A nanobody against an HTH hxlR-type domain-containing protein

A helical phenylalanine was the landmark of this site, touched by all three binding loops of the starting nanobody. It belonged to our target, an HTH hxlR-type domain-containing protein from Methanobacteriaceae.

The target sequence, possibly a single domain, was: MVEKFIIKQCPIELTMKLINKKWVIQLIRDMFFGASRFNEFKENKPNLSNKVLSNCLKEMEHNNLIKKIVDEEDSTNIEYKLTEKGLALNKILYELAMFSLNMDVDNEYYSKEDKIQIEKIFRNQLMK

The 121-residue nanobody began as: QVQLQESGGGLVQPGGSLRLSCAASGFTLHLNFMYWVRQAPEKGLEWVSVILPNNDNTYYADSVKGRFTVSRDNAKNTLYLQMNSLKPEDAAQYYCAKGDLFSSSGDDDVRGQGTQVTVSS

Predicted structure:
């Protein structure tokens, strides 16, 4: 009698199915920085159409990364918040930022003082 | 069009106080990273403070921490810098700036013409 081994997907590939889609990481970042409303997500994203944003939020909700909160007293008062599952992406976002800030960026976008302050901002917002 | 107009600079004695204002038009101030930066003669731009979009978190350069306070009035679309306990080394042209730490293109960096702060003993 031969016991069969269980073939499991790579944990990184499982994560990529959730986040390797246009805008997902950027929207999660924005939510960690306090954005919760449709117009807030659109700010400074000229290439993000209303249709694309709506579809992205719907898919993120389906994947249980975010939850839609509708005010019972005012159905136009809609917010999107990270779920416990979405919040667990905090360290991934932090390391994405730190990679570019510290290891791959020899450009002149940031002074040494800027890098220190940017790291502090990202740490406080993501690693709370 | 995005525009920023600083005001409130002037001559002050060491230990004195000054409040700078920055009127913003063409964009919503509280949805953006807003900075105060300064430039003394023959020096580059020095970061002073930032207030984050969508929340009230603020950050300061070590040289001004505890003496300067950044704030905003969302109804007036105006950014402020309260400067207390001023020192001669604070003398500079002060600019408010709209930056976007999240921008992929860098074309969102805008600042005003600045306002001069002079600290004279």
């Amino acid at each position: 009698m031969v016991e069969k081994f269980i073939i499991k997907q790579c944990p990184i590939e499982l994560t990529m199915k959730l986040i390797n889609k246009k805008w997902v990481i950027q929207l999660i970042r924005d939510m960690f920085f306090g954005a919760s409303r449709f117009n807030e997500f659109k700010e400074n994203k000229p290439n993000l159409s209303n249709k694309v944003l709506s579809n992205c939020l719907k898919e993120m909700e389906h994947n249980n990364l975010i939850k839609k909160i509708v005010d019972e007293e005012d159905s136009t008062n809609i917010e999107y918040k990270l779920t416990e599952k979405g919040l667990a992406l905090n360290k991934i976002l932090y390391e994405l930022a730190m990679f570019s800030l510290n290891m791959d960026v020899d450009n002149e976008y940031y002074s040494k003082e800027d890098k220190i302050q940017i790291e502090k901002i990202f740490r406080n917002q993501l690693m709370k | 069009q995005v525009q920023l107009q600083e005001s409130g600079g002037g001559l002050v004695q060491p230990g004195g106080s000054l409040r700078l204002s920055c009127a913003a038009s063409g964009f919503t101030l509280h949805l953006n990273f807003m900075y105060w930066v300064r430039q003394a003669p023959e020096k580059g731009l020095e970061w002073v403070s930032v207030i984050l979009p969508n929340n009230d978190n603020t950050y300061y350069a070590d040289s001004v921490k505890g003496r300067f306070t950044v704030s905003r009035d969302n109804a007036k679309n105006t950014l402020y810098l309260q400067m207390n306990s001023l020192k001669p080394e604070d003398a500079a042209q002060y600019y408010c700036a709209k930056g976007d730490l999240f921008s992929s293109s860098g074309d969102d960096d805008v600042r005003g013409q600045g306002t001069q702060v002079t600290v004279s003993s």

Residues were numbered sequentially along each chain, not by an antibody scheme. Every structure and outcome here was a computed prediction, unverified by experiment.

At the start, the binder's own Phe33, with its Leu52 and Phe102, gathered around target Phe33. Binder Tyr59 lay along target Lys120, Ile121 and Asn124, while binder Asn32 hydrogen-bonded to target Glu43 and Asn44. Each step was made on the best design so far, the current lead.

We began with p.Leu101Phe/p.Phe102Tyr in CDR3, and predicted affinity turned out far lower. Binder Leu101 had rested against target Ile118 and Phe122, and binder Phe102 against target Arg29 and Phe33. The variant could not be placed reliably. Extra bulk or a hydroxyl may have disturbed this largely nonpolar contact, but neither mutation was tested alone.

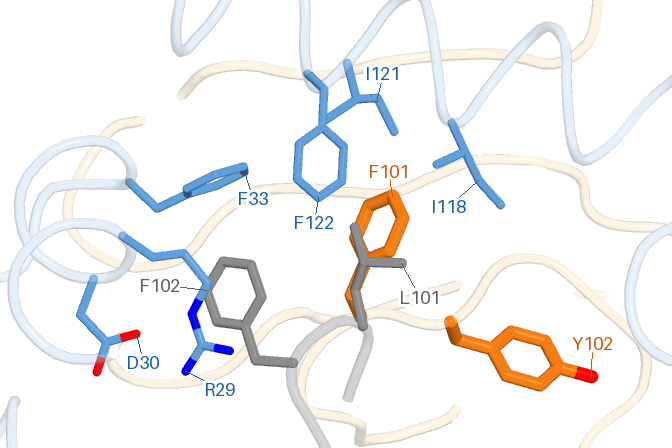
The p.Leu101Phe/p.Phe102Tyr mutations, with old side chains in gray, new ones in orange, and target residues including Arg29, Phe33, Ile118 and Phe122 in blue. Only one of the repeated predictions is pictured each time, with dashes for its possible hydrogen bonds; the text follows the consensus of the predictions, so the two can differ.

Next came p.Asn54Gly/p.Phe102Tyr, in predicted binding a large step backward from the current lead. Binder Asn54, in CDR2, had covered target Gly34, Ala35 and Glu40, and glycine removed that side chain. Again no dependable pose emerged. The recurring tyrosine was a natural suspect, although glycine could also have loosened its loop.

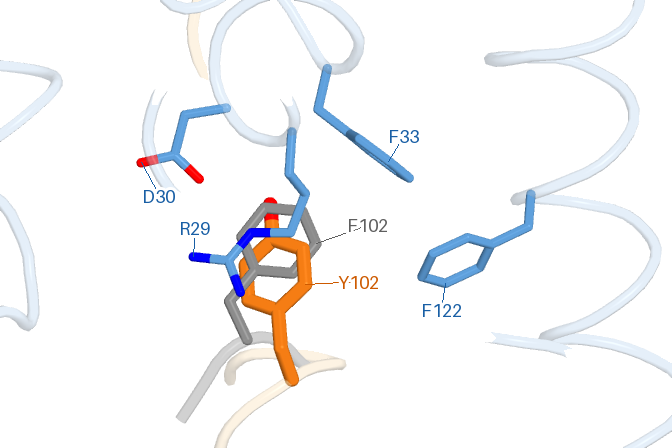
The p.Phe102Tyr mutation beside target Arg29, Asp30, Phe33 and Phe122.

The pair p.Tyr59Ser/p.Phe102Leu yielded a binder expected to grip less firmly than the current lead. It gave up two aromatic rings, one by target Ile121 and one by target Phe33. Lost packing surface was a plausible cause, though the new arrangement was too uncertain to inspect.

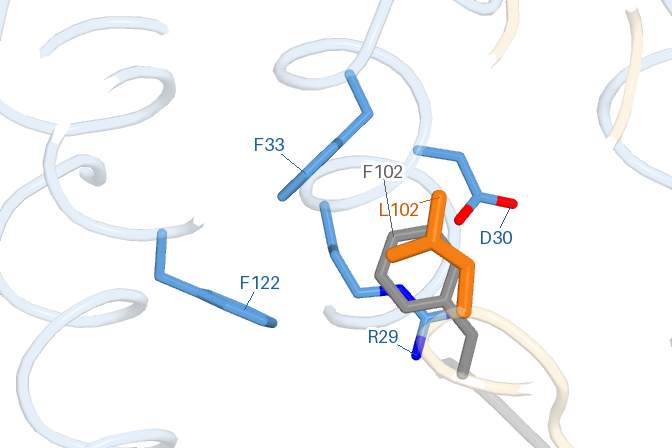
The p.Phe102Leu mutation with target Arg29, Asp30, Phe33 and Phe122.

For p.Asn54Ile/p.Asn55Thr, the predicted effect on binding was favorable. Binder Ile54 met the same target Gly34, Ala35 and Glu40 as before. Binder Asn55 had hydrogen-bonded to the backbone of target Phe33, whereas threonine only grazed that residue and Gly34. A nonpolar side chain is cheaper to take out of water than an amide, so isoleucine may have outweighed the lost bond. Both mutations were carried forward.

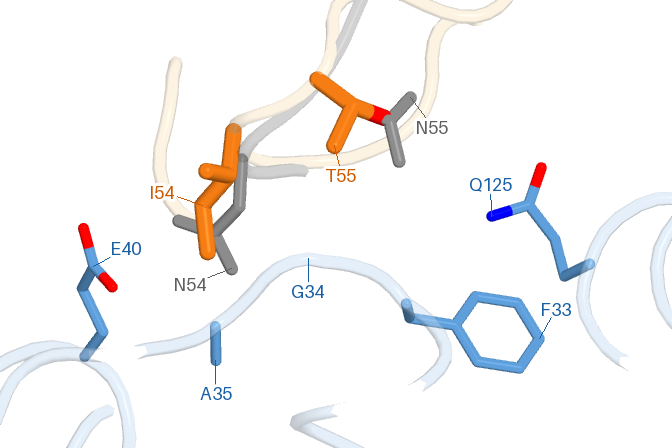
The p.Asn54Ile/p.Asn55Thr mutations near target Phe33, Gly34, Ala35 and Glu40.

The p.Tyr59Asp variant was predicted to bind less tightly than this new lead. The tyrosine had spanned target Lys120, Ile121 and Asn124 and hydrogen-bonded to Gln125; aspartate reached only Lys120, forming a salt bridge. Binder Leu52 also lost target Ile121, and binder Leu101 lost target Phe122, although binder Ser104 gained target Trp23 and Asn44. A charge pair apparently could not replace the ring's broad contact.

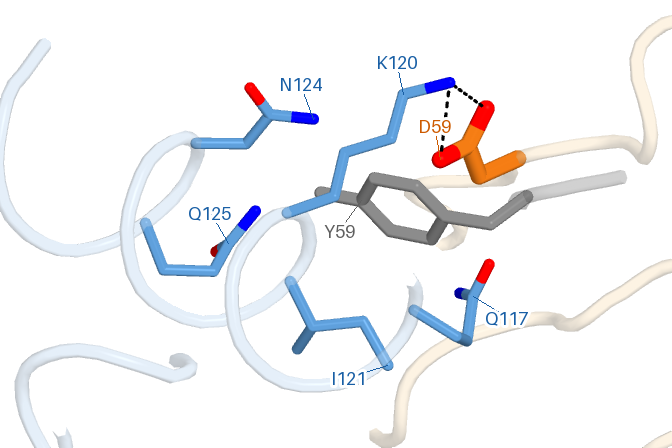
The p.Tyr59Asp mutation facing target Lys120, Ile121, Asn124 and Gln125.

With p.Asp56Gly, modelled binding improved over the current lead. Neither residue made lasting contact with the target, so contacts did not explain the gain. Glycine may have eased the CDR2 turn, or losing a negative charge may have helped. The mutation was kept.

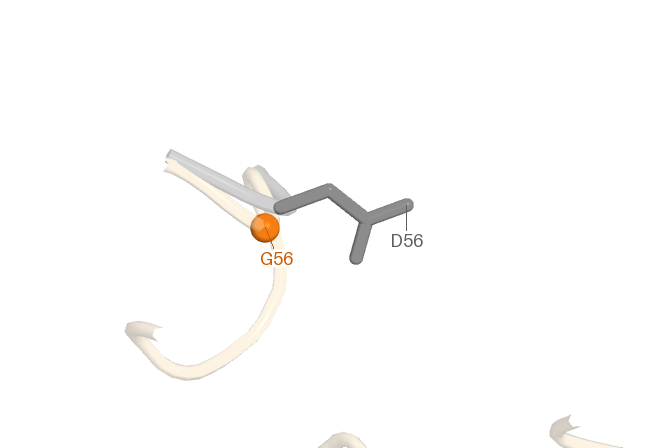
The p.Asp56Gly mutation, with no target residue near enough to draw.

After p.Asp107Glu, predicted affinity came out essentially unchanged. This CDR3 side chain grew by one carbon and kept its charge, engaging the target in neither form. The current lead retained aspartate.

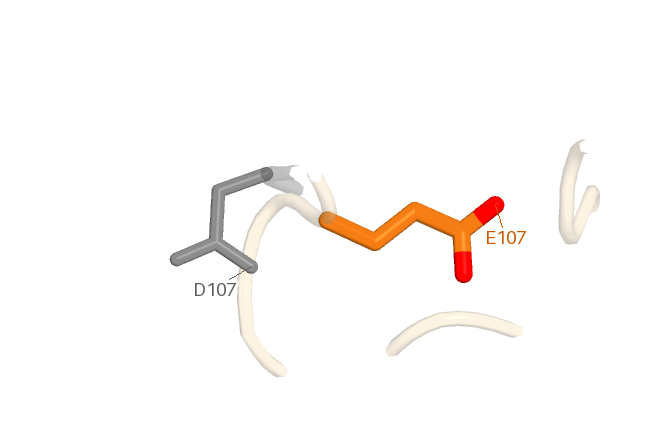
The p.Asp107Glu mutation, with no target residue in drawing range.

In computed binding, p.Ile54Asn/p.Thr55Glu was a setback from the current lead. The restored binder Asn54 touched target Gly34 and Ala35 but missed Glu40. Binder Glu55 replaced threonine's glancing contact with packing on target Gly34 and a salt bridge to Lys128. The result fitted a preference for a nonpolar residue at 54, though glutamate may have carried its own cost.

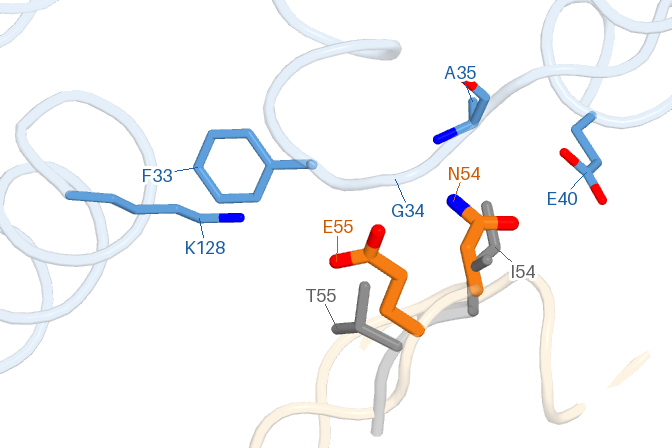
The p.Ile54Asn/p.Thr55Glu mutations with target Gly34, Ala35, Glu40 and Lys128.

Then p.Thr28Gln/p.Leu52Arg gave a binder predicted to hold on far less firmly than the current lead. Binder Thr28 had merely brushed target Glu43, whereas binder Leu52 had nestled among target Phe33, Ile121 and Gln125. The variant had no trustworthy pose. Forcing a long, charged arginine into that mostly greasy spot seemed the likelier cause.

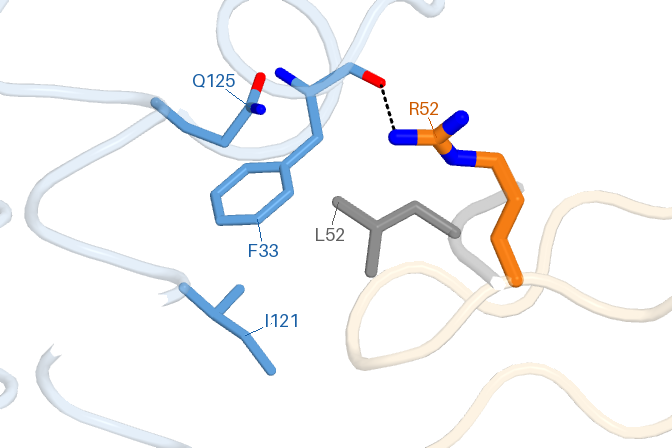
The p.Leu52Arg mutation among target Phe33, Ile121 and Gln125.

The prediction for p.Tyr59Leu/p.Lys98Met was unfavorable. Leucine still lay against target Lys120, Ile121 and Asn124 but lacked tyrosine's hydrogen bond to Asn124, and methionine lost lysine's faint touch on target Asn44. New contacts from binder Trp47 to target Glu113, and binder Val50 to target Ile121, did not compensate. Packing alone may have been insufficient at 59, although the change at 98 could have contributed.

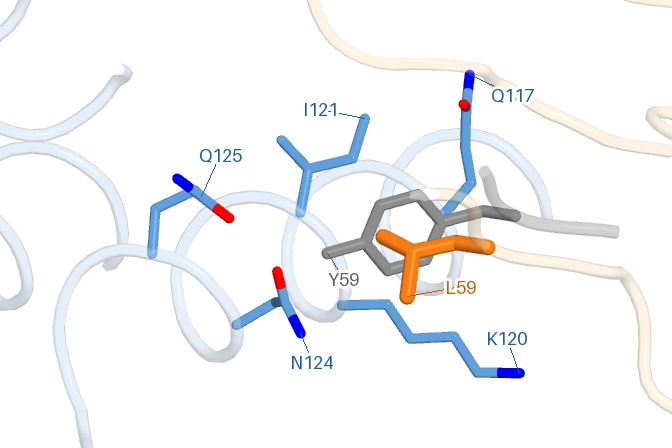
The p.Tyr59Leu mutation alongside target Lys120, Ile121, Asn124 and Gln125.

The p.Ile54Phe/p.Asp100Pro variant was expected to bind about as tightly as the current lead, and was not adopted. Binder Phe54 kept isoleucine's contacts and added target Phe33, while proline dropped aspartate's light contact with target Asn44. Elsewhere, binder Trp47 hydrogen-bonded to target Gln117 and binder Ser104 reached target Trp23 and Asn44, but binder Leu101 left target Phe122. Position 54 seemed to tolerate a larger nonpolar group.

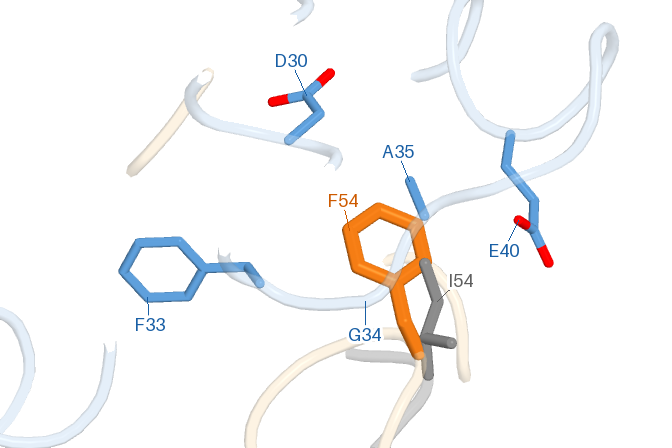
The p.Ile54Phe mutation near target Phe33, Gly34, Ala35 and Glu40.

With p.Thr55His/p.Asp100Thr, predicted binding stayed about level, and the current lead stood. Histidine settled against target Gly34, which threonine had only skimmed, and binder position 100 lost its slight contact with target Asn44. Binder Ser104 again engaged target Trp23 and Asn44, while binder Leu101 parted from target Ile118. Gains and losses may have cancelled.

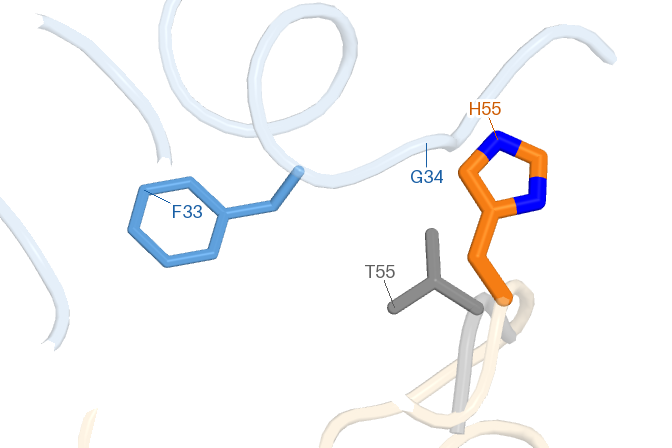
The p.Thr55His mutation beside target Phe33 and Gly34.

Computed affinity after p.Leu29Ile was much the same as the current lead's. This conservative CDR1 swap involved no persistent target contact before or after, and leucine stayed.

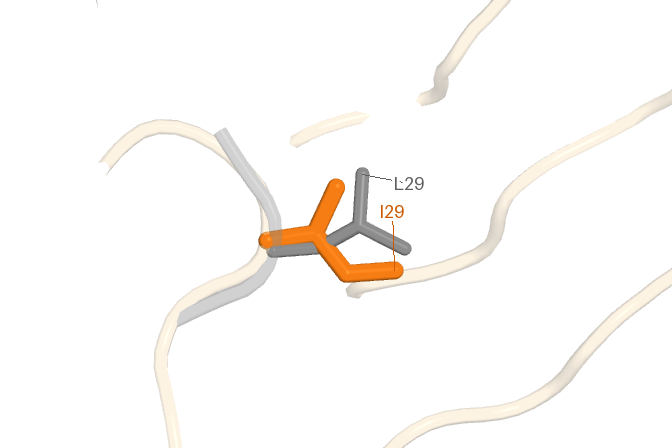
The p.Leu29Ile mutation, with no target residue close enough to show.

For predicted binding, p.His30Arg/p.Asp100Asn was an improvement on the current lead, and both mutations were kept. Binder His30 had had no stable partner, but arginine formed a salt bridge with target Glu40. Binder Asn100 gave up aspartate's marginal contact with target Asn44. Binder Ser104 leaned on target Trp23 and hydrogen-bonded to the Asn44 backbone, as binder Leu101 released target Ile118 and Phe122. Similar Ser104 contacts had appeared earlier without a net gain, which pointed toward the arginine without isolating it.

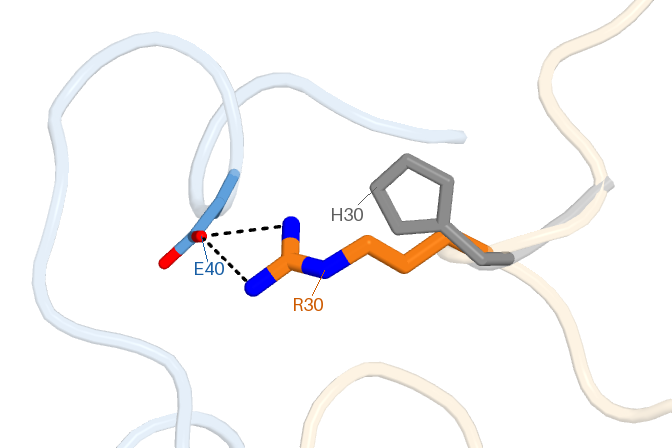
The p.His30Arg mutation with target Glu40.

The mutation p.Ile54Arg produced a binder modelled to grip far less firmly than the current lead. Arginine preserved the contacts with target Gly34, Ala35 and Glu40 and added a salt bridge to Glu40, while binder Phe102 gained target Phe122. Those contacts did not explain the drop. Perhaps partly burying a charge was costly, or it competed with binder Arg30 for the same glutamate.

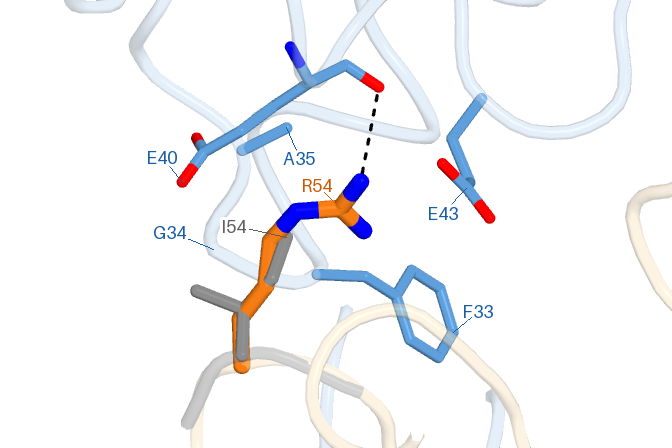
The p.Ile54Arg mutation with target Phe33, Gly34, Ala35, Glu40 and Glu43.

The best design overall therefore carried p.His30Arg/p.Asn54Ile/p.Asn55Thr/p.Asp56Gly/p.Asp100Asn. It was predicted to bind far better than the start, with moderate confidence in its interface.

Its sequence was: QVQLQESGGGLVQPGGSLRLSCAASGFTLRLNFMYWVRQAPEKGLEWVSVILPITGNTYYADSVKGRFTVSRDNAKNTLYLQMNSLKPEDAAQYYCAKGNLFSSSGDDDVRGQGTQVTVSS

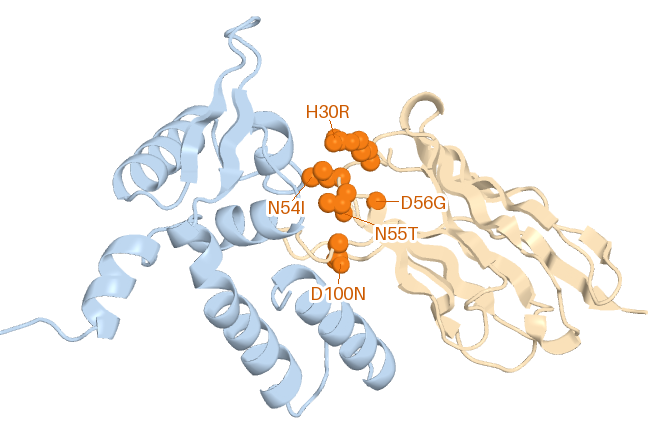
The whole final complex, with the target pale blue, the binder pale orange and the mutated side chains as orange spheres.

So what did this target want? The predictions favored a nonpolar core of binder Phe33, Leu52 and Phe102 around target Phe33, with binder Tyr59 supplying both a ring and a hydrogen-bonding hydroxyl near target Asn124 and Gln125. They favored glycine at binder position 56 and, on evidence partly or wholly from paired mutations, a nonpolar side chain at 54 and arginine at 30, facing target Glu40. Binder Asn32, Asn57 and Ser104 added hydrogen bonds but were never varied.

The predictions argued against aspartate at binder position 59 and arginine at 54 and, less directly, against arginine at 52 or replacing Phe102. They disfavored salt bridges that came at the expense of a nonpolar or aromatic interface residue; the one that accompanied a gain came from a previously unengaged position.